The target is a pentapeptide repeat-containing protein from Chlorogloea sp. CCALA 695.

Target sequence: MYVDTNHLKETCLLEQEIDSLNSPIHFPRANLASIHLYGAYLVTAKLSAANLSGANLSQAILSCGDLSNANLIGANLSGAYLQKANIQKANLIATNLSNAELESANM

Starting minibinder, the first template: SKRKLKKLEKLLEKHKKKIEEVKEKAEKAGGEEKEGLERLLKKIKNFHKNQNTQLEHFKENYDYMSEEARNVILDYRIGLNERMSKIFEKILN

A model of the two together, with the target as the first chain:
């Protein structure tokens, strides 16, 4: 049985394009000050160097997220899931990390 | 940002109709074409479901965000869904 290789190639390219649209939310260096993301599902989110000052991220699921160099001054991360997250060089002045899950986080 | 929210809602509503068109095309197809359309349809439905879930979360938190935060999130979501609209064009045309 012969299979049309041009059809298979086009379908594969479209599948790859759809997969790229499902990649994690990507907001490096974004200004997200005071954003309310209570309980948000943000696994693997790309938030490096983002301004999250004053943001409500309580109970957010940020496992494996990239928060490196983020401004988290005054942010609420209480109860957040930060397992394996990268928080290196983030500004944590006045950040609420009460009860956050930080196993294997890179701080 | 209310105008952008309405634009996103309209895109998602339009995509619901386009999903039905892809379903109809897959039902009429056979062999490898049908299998390819069914794989695409599964991925498209998952994308659309996720976008509606994210829209509901955004709406629940609307009043607590700055205007800039609202616009950043909406521009991102609109951009993703405009790219999906182009994918529908490739599948259906």
């Amino acid at each position: 049985m012969y299979v049309d290789t041009n059809h298979l190639k086009e379908t594969c390219l479209l599948e790859q394009e759809i997969d790229s649209l499902n990649s994690p939310i990507h907001f490096p260096r974004a200004n997200l000050a005071s954003i309310h993301l209570y309980g948000a599902y943000l696994v693997t989110a790309k938030l490096s160097a983002a301004n999250l000052s004053g943001a409500n991220l309580s109970q957010a699921i940020l496992s494996c997220g990239d928060l490196s160099n983020a401004n988290l001054i005054g942010a609420n991360l209480s109860g957040a899931y930060l397992q394996k997250a990268n928080i290196q060089k983030a500004n944590l002045i006045a950040t609420n990390l009460s009860n956050a899950e930080l196993e294997s986080a890179n701080m | 940002s209310k105008r952008k929210l309405k634009k996103l809602e309209k895109l998602l509503e339009k995509h619901k109709k386009k999903i039905e068109e892809v379903k109809e095309k897959a039902e009429k197809a056979g062999g490898e074409e049908k299998e390819g359309l069914e794989r695409l349809l599964k991925k498209i439905k998952n994308f659309h479901k996720n976008q509606n879930t994210q829209l509901e979360h955004f709406k629940e938190n609307y009043d607590y965000m700055s205007e800039e935060a609202r616009n950043v999130i909406l521009d991102y979501r609109i951009g993703l869904n405009e790219r999906m609209s182009k994918i529908f064009e490739k599948i259906l045309n």

All structures and binding outcomes here are computed predictions, and none has been measured.

The first candidate, Tyr76Gly, is predicted to be neutral, and the template is unchanged. The tyrosine, on binder helix 3, lies against target Ile25 and Phe27, whereas glycine touches nothing steadily. A new backbone hydrogen bond between binder Ser66 and target His36 may offset the loss.

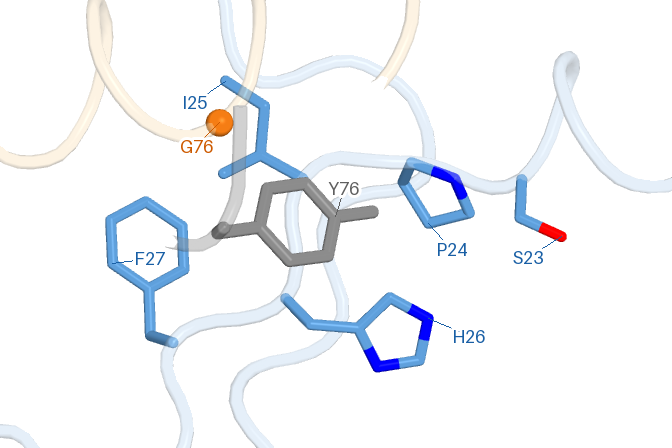
Tyr76Gly near target Ile25 and Phe27, with the old side chain gray, the new one orange and target residues blue. Here and below, any dashes link polar atoms that lie close in one sampled model; a bond that most other predictions lack is treated as absent in the text.

Met65Gln+Asn81Gln is expected to enhance affinity and becomes the template. In the binder's loop, Met65 rests on target Ile35. The pose now shifts, and Gln65 meets target Ala40 and hydrogen-bonds to the Tyr41 backbone, which methionine's side chain is ill suited to do. Binder Ser66 also bonds to the backbone of target His36 and Tyr38. Position 81 makes no steady contact either way, so Gln65 is the likelier cause, though it is not tested alone.

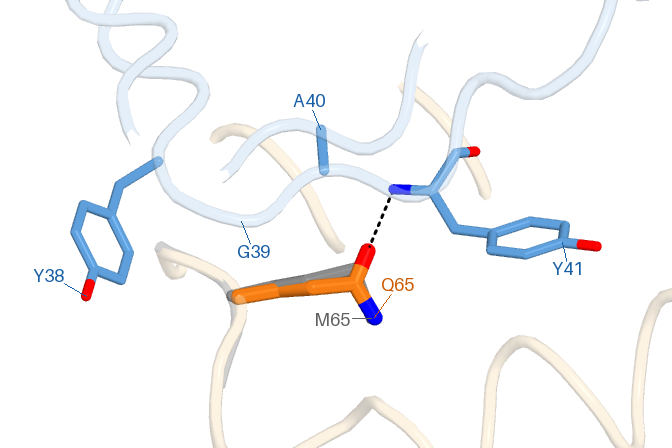
Met65Gln beside target Ala40 and Tyr41, with the old binder laid onto the new pose.

Gln54Glu+Ala69Arg is strongly disfavored by the calculation and is dropped. The candidate cannot be placed reliably on the target. In the template, Gln54 on helix 2 grazes target Tyr41, and Ala69 on helix 3 nestles against target Leu37 and Ala40. Arginine may be too large there, but the glutamate could also contribute.

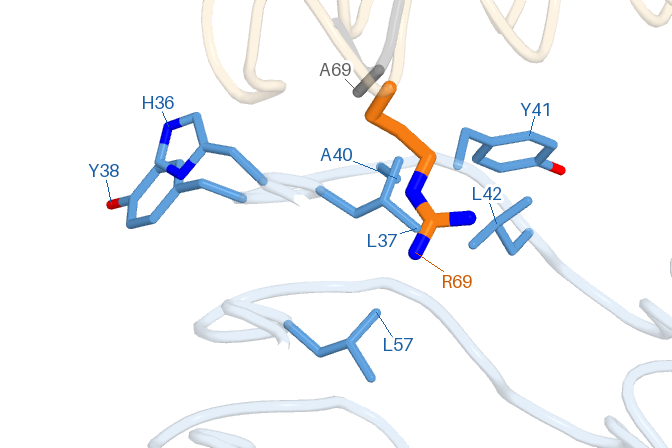
Ala69Arg laid onto the template's pose, near target Leu37 and Ala40.

With Arg77Tyr, predicted affinity increases greatly, making this the new template. The arginine on helix 3 only brushes target Ile25, while tyrosine settles against it. Binder Gln65 and Ile73 also gain contact with target Tyr41, and Ile73 with Ala40. A broad ring probably suits the hydrophobic isoleucine better than a flexible, charged chain, and may help seat its neighbors.

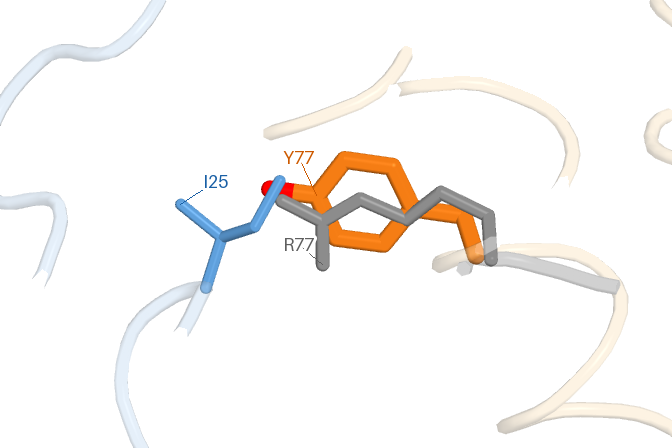
Arg77Tyr beside target Ile25.

Leu40Tyr is predicted to be highly deleterious and is discarded. Leucine on helix 2 contacts target Thr11, Leu14 and Glu15. Tyrosine keeps these and adds Ile18, but binder Gln65 and Ile73 lose target Tyr41. The larger ring may nudge the binder out of position, so a local gain can carry a distant cost.

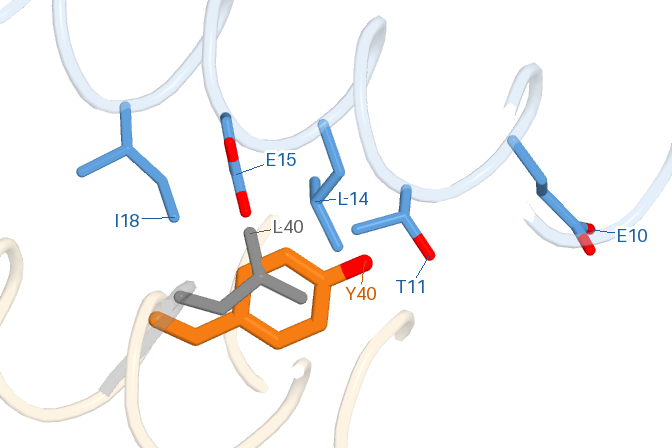
Leu40Tyr among target Thr11, Leu14, Glu15 and Ile18.

Ile87Met is expected to reduce affinity sharply, so the template stays. Both side chains reach from helix 3 to target Leu14, Glu17 and Ile18, and the only loss is between binder Met84 and target Leu21. Branched isoleucine may fit more firmly than flexible methionine, though the contacts hardly explain so large an effect.

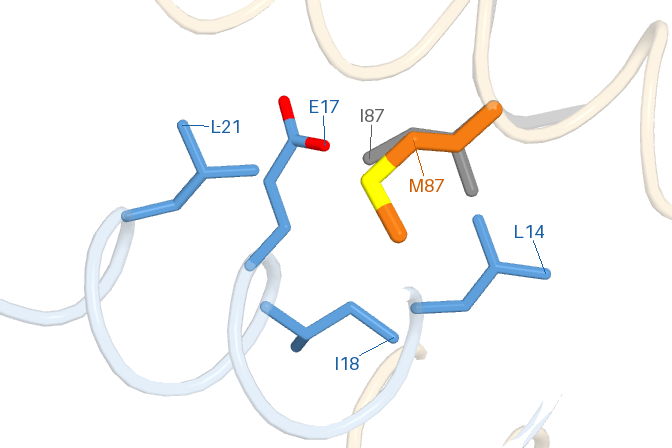
Ile87Met facing target Leu14, Glu17, Ile18 and Leu21.

For Ala69Val+Tyr77Lys, predicted affinity decreases steeply, and neither edit is kept. No dependable binding arrangement emerges. Valine adds bulk where alanine meets target Leu37 and Ala40, while lysine replaces the ring on target Ile25 with a charged chain. Either could be responsible.

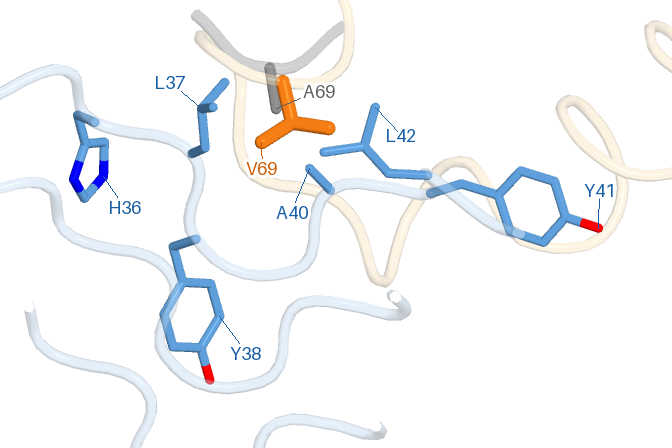
Ala69Val laid onto the template's pose, near target Leu37 and Ala40.

The calculation strongly disfavors Gln54Asn, which is set aside. Glutamine just reaches target Tyr41, whereas asparagine, one carbon shorter, has no steady partner. Binder Gln65 loses Tyr41 too. The longer side chain may help organize this patch, although its faint contact is a thin explanation.

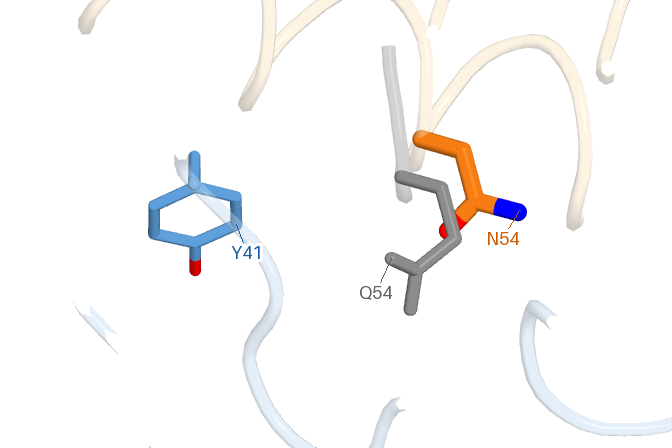
Gln54Asn near target Tyr41.

Lys43Tyr+His57Tyr, both on helix 2, is predicted to be deleterious and is not retained. Tyr43 still contacts target Glu15, Ile18 and Asp19 but, being uncharged, loses lysine's salt bridge to Asp19. Tyr57 stays against target Tyr41 without histidine's hydrogen bond. Each edit gives up a polar interaction, and their effects cannot be separated.

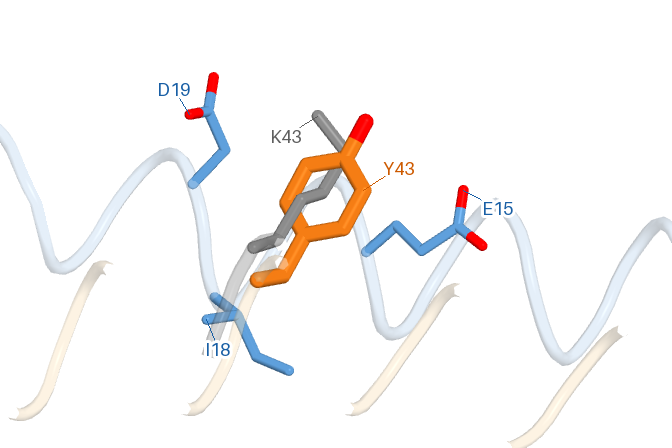
Lys43Tyr beside target Glu15, Ile18 and Asp19.

Predicted affinity decreases markedly with Tyr77Ile, and the tyrosine stays. Isoleucine makes no lasting contact with target Ile25, while binder Gln65 and Ile73 both let go of target Tyr41. Hydrophobicity alone seems insufficient here, and the ring's reach and breadth probably matter.

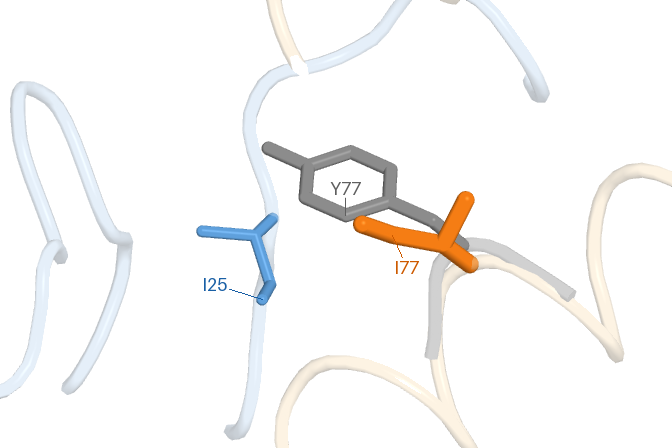
Tyr77Ile near target Ile25.

Glu33Lys+Tyr77Gln is expected to reduce affinity greatly and is dropped. On helix 2, Lys33 makes fuller contact with target His7 than glutamate does. Gln77, however, loses target Ile25, and the hydrogen bond from binder Asn50 to target Asn22 disappears. Removing the ring is the likelier cause, given Tyr77Ile, but the lysine's own effect is unknown.

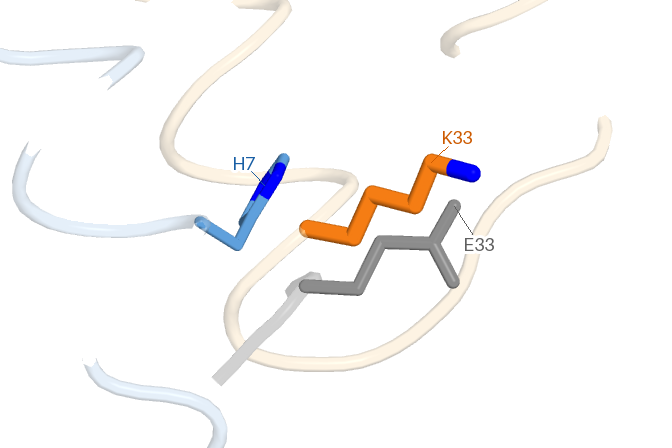
Glu33Lys beside target His7.

Lys43Arg is disfavored by the calculation, leaving the template as it is. Arginine preserves the salt bridge to target Asp19 and adds another to Glu15, yet it no longer lies closely against Asp19, and binder Ile73 loses target Ala40. Lysine's slimmer shape may fit better, and an extra salt bridge does not guarantee a gain.

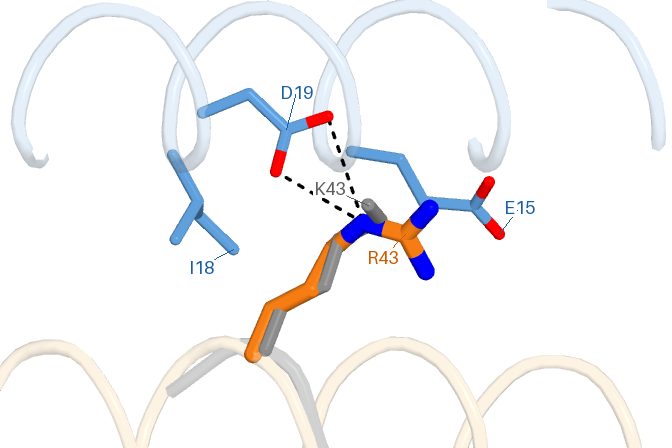
Lys43Arg facing target Glu15, Ile18 and Asp19.

Ala69Ser is predicted to be strongly deleterious and is discarded. Serine still touches target Leu37 and Ala40, but binder Gln65 and Ile73 lose target Tyr41, and Ile73 also loses Ala40. A hydroxyl is probably unwelcome in this nonpolar spot. With the arginine and valine candidates, this suggests a site with little tolerance for added size or polarity.

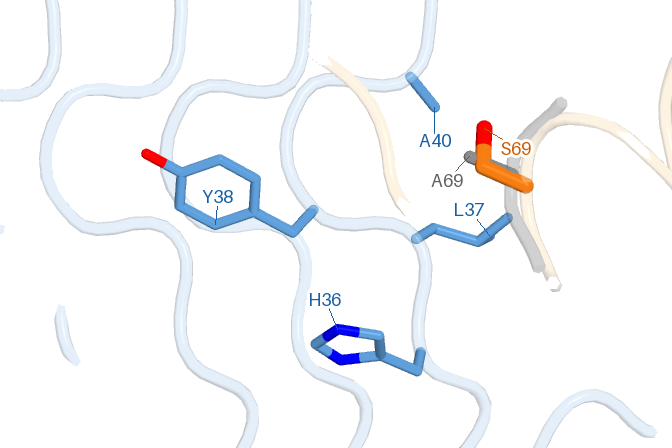
Ala69Ser beside target Leu37 and Ala40.

Lys90Glu leaves predicted affinity about the same and is not adopted. Near the end of helix 3, either residue touches target Leu14, presumably through its carbon chain. The template has no steady salt bridge from here to target Glu17, which may be why reversing the charge matters little.

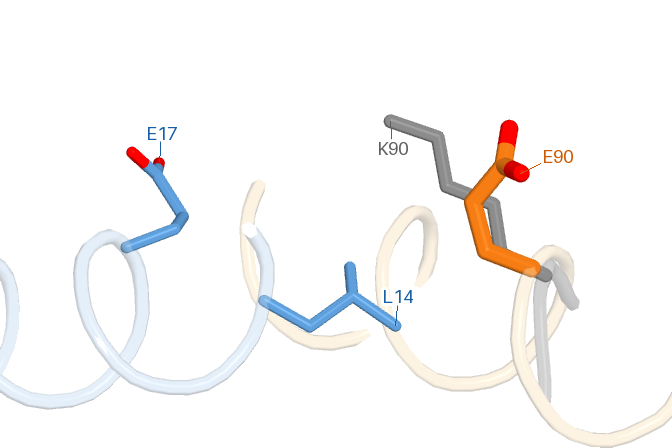
Lys90Glu near target Leu14 and Glu17.

Val72Leu is favored by the calculation and becomes the template. Valine on helix 3 contacts target Phe27, and the longer leucine keeps that contact while extending to Leu37. Covering more of this hydrophobic patch plausibly outweighs the lost contact between binder Ile73 and target Ala40.

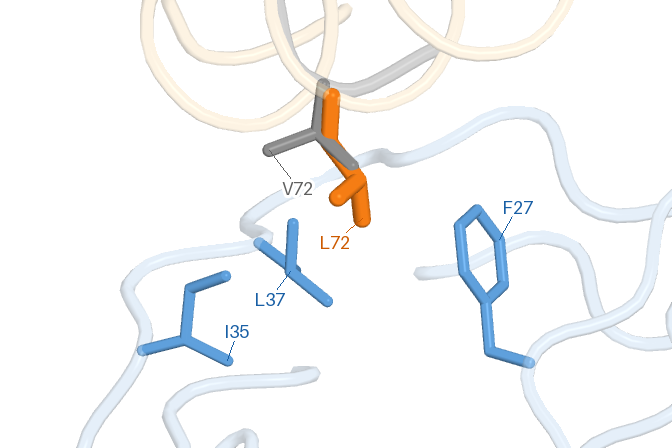
Val72Leu beside target Phe27 and Leu37.

With Asn46Leu+Met84Trp, predicted affinity decreases substantially, and the template stands. On helix 2, leucine gives up asparagine's marginal contact with target Asn22. On helix 3, tryptophan keeps methionine's contact with target Leu21 and adds Ile18. Meanwhile, binder Leu40 loses target Thr11, and Lys43 draws back from Glu15 and Asp19. The bulky ring may push helix 2 away, but neither edit is tested alone.

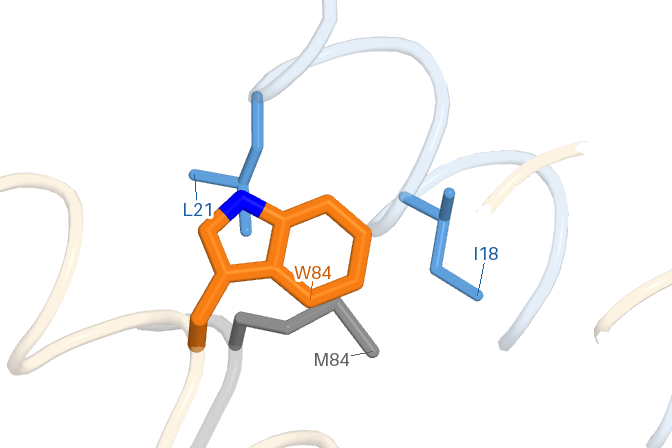
Met84Trp beside target Ile18 and Leu21.

The best design overall carries Met65Gln+Val72Leu+Arg77Tyr+Asn81Gln. Its interface is modelled with confidence, and its predicted affinity is far above that of the start.

Final sequence: SKRKLKKLEKLLEKHKKKIEEVKEKAEKAGGEEKEGLERLLKKIKNFHKNQNTQLEHFKENYDYQSEEARNLILDYYIGLQERMSKIFEKILN

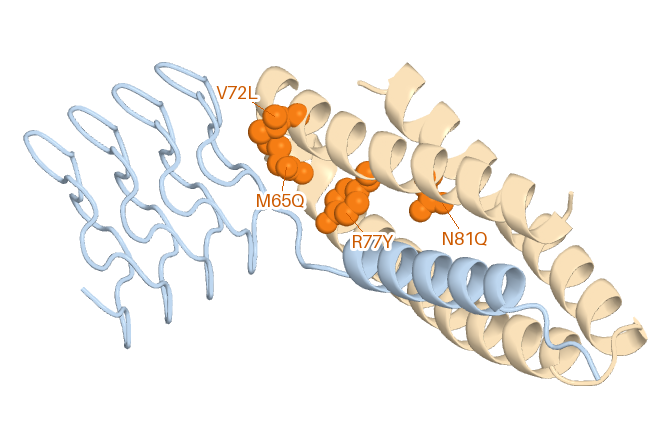
The final complex, with the target pale blue, the binder pale orange and side chains that differ from the start as orange spheres.

Along the target's helical stretch from Thr11 to Asn22, the predictions favor medium-sized hydrophobic side chains, with binder Leu40 and Ile87 preferred over tyrosine and methionine. Binder Ile44, Phe47, Leu80 and Met84 complete the cover over target Ile18 and Leu21, and lysine is the preferred partner at binder position 43 for target Asp19.

On the target's loops, they favor an aromatic ring at binder position 77 against Ile25, leucine at 72 across Phe27 and Leu37, and a small, nonpolar alanine at 69 against Leu37 and Ala40. Binder Gln65 and Ser66 supply hydrogen bonds to the target backbone, while Gln54, His57 and Ile73 gather around target Tyr41, a residue with which several disfavored candidates lose contact.

The predictions argue against extra bulk at binder positions 40 and 69 and possibly 84, polarity at 69, a shorter side chain at 54, and removing the ring at 77. The charge at 90 appears to matter little.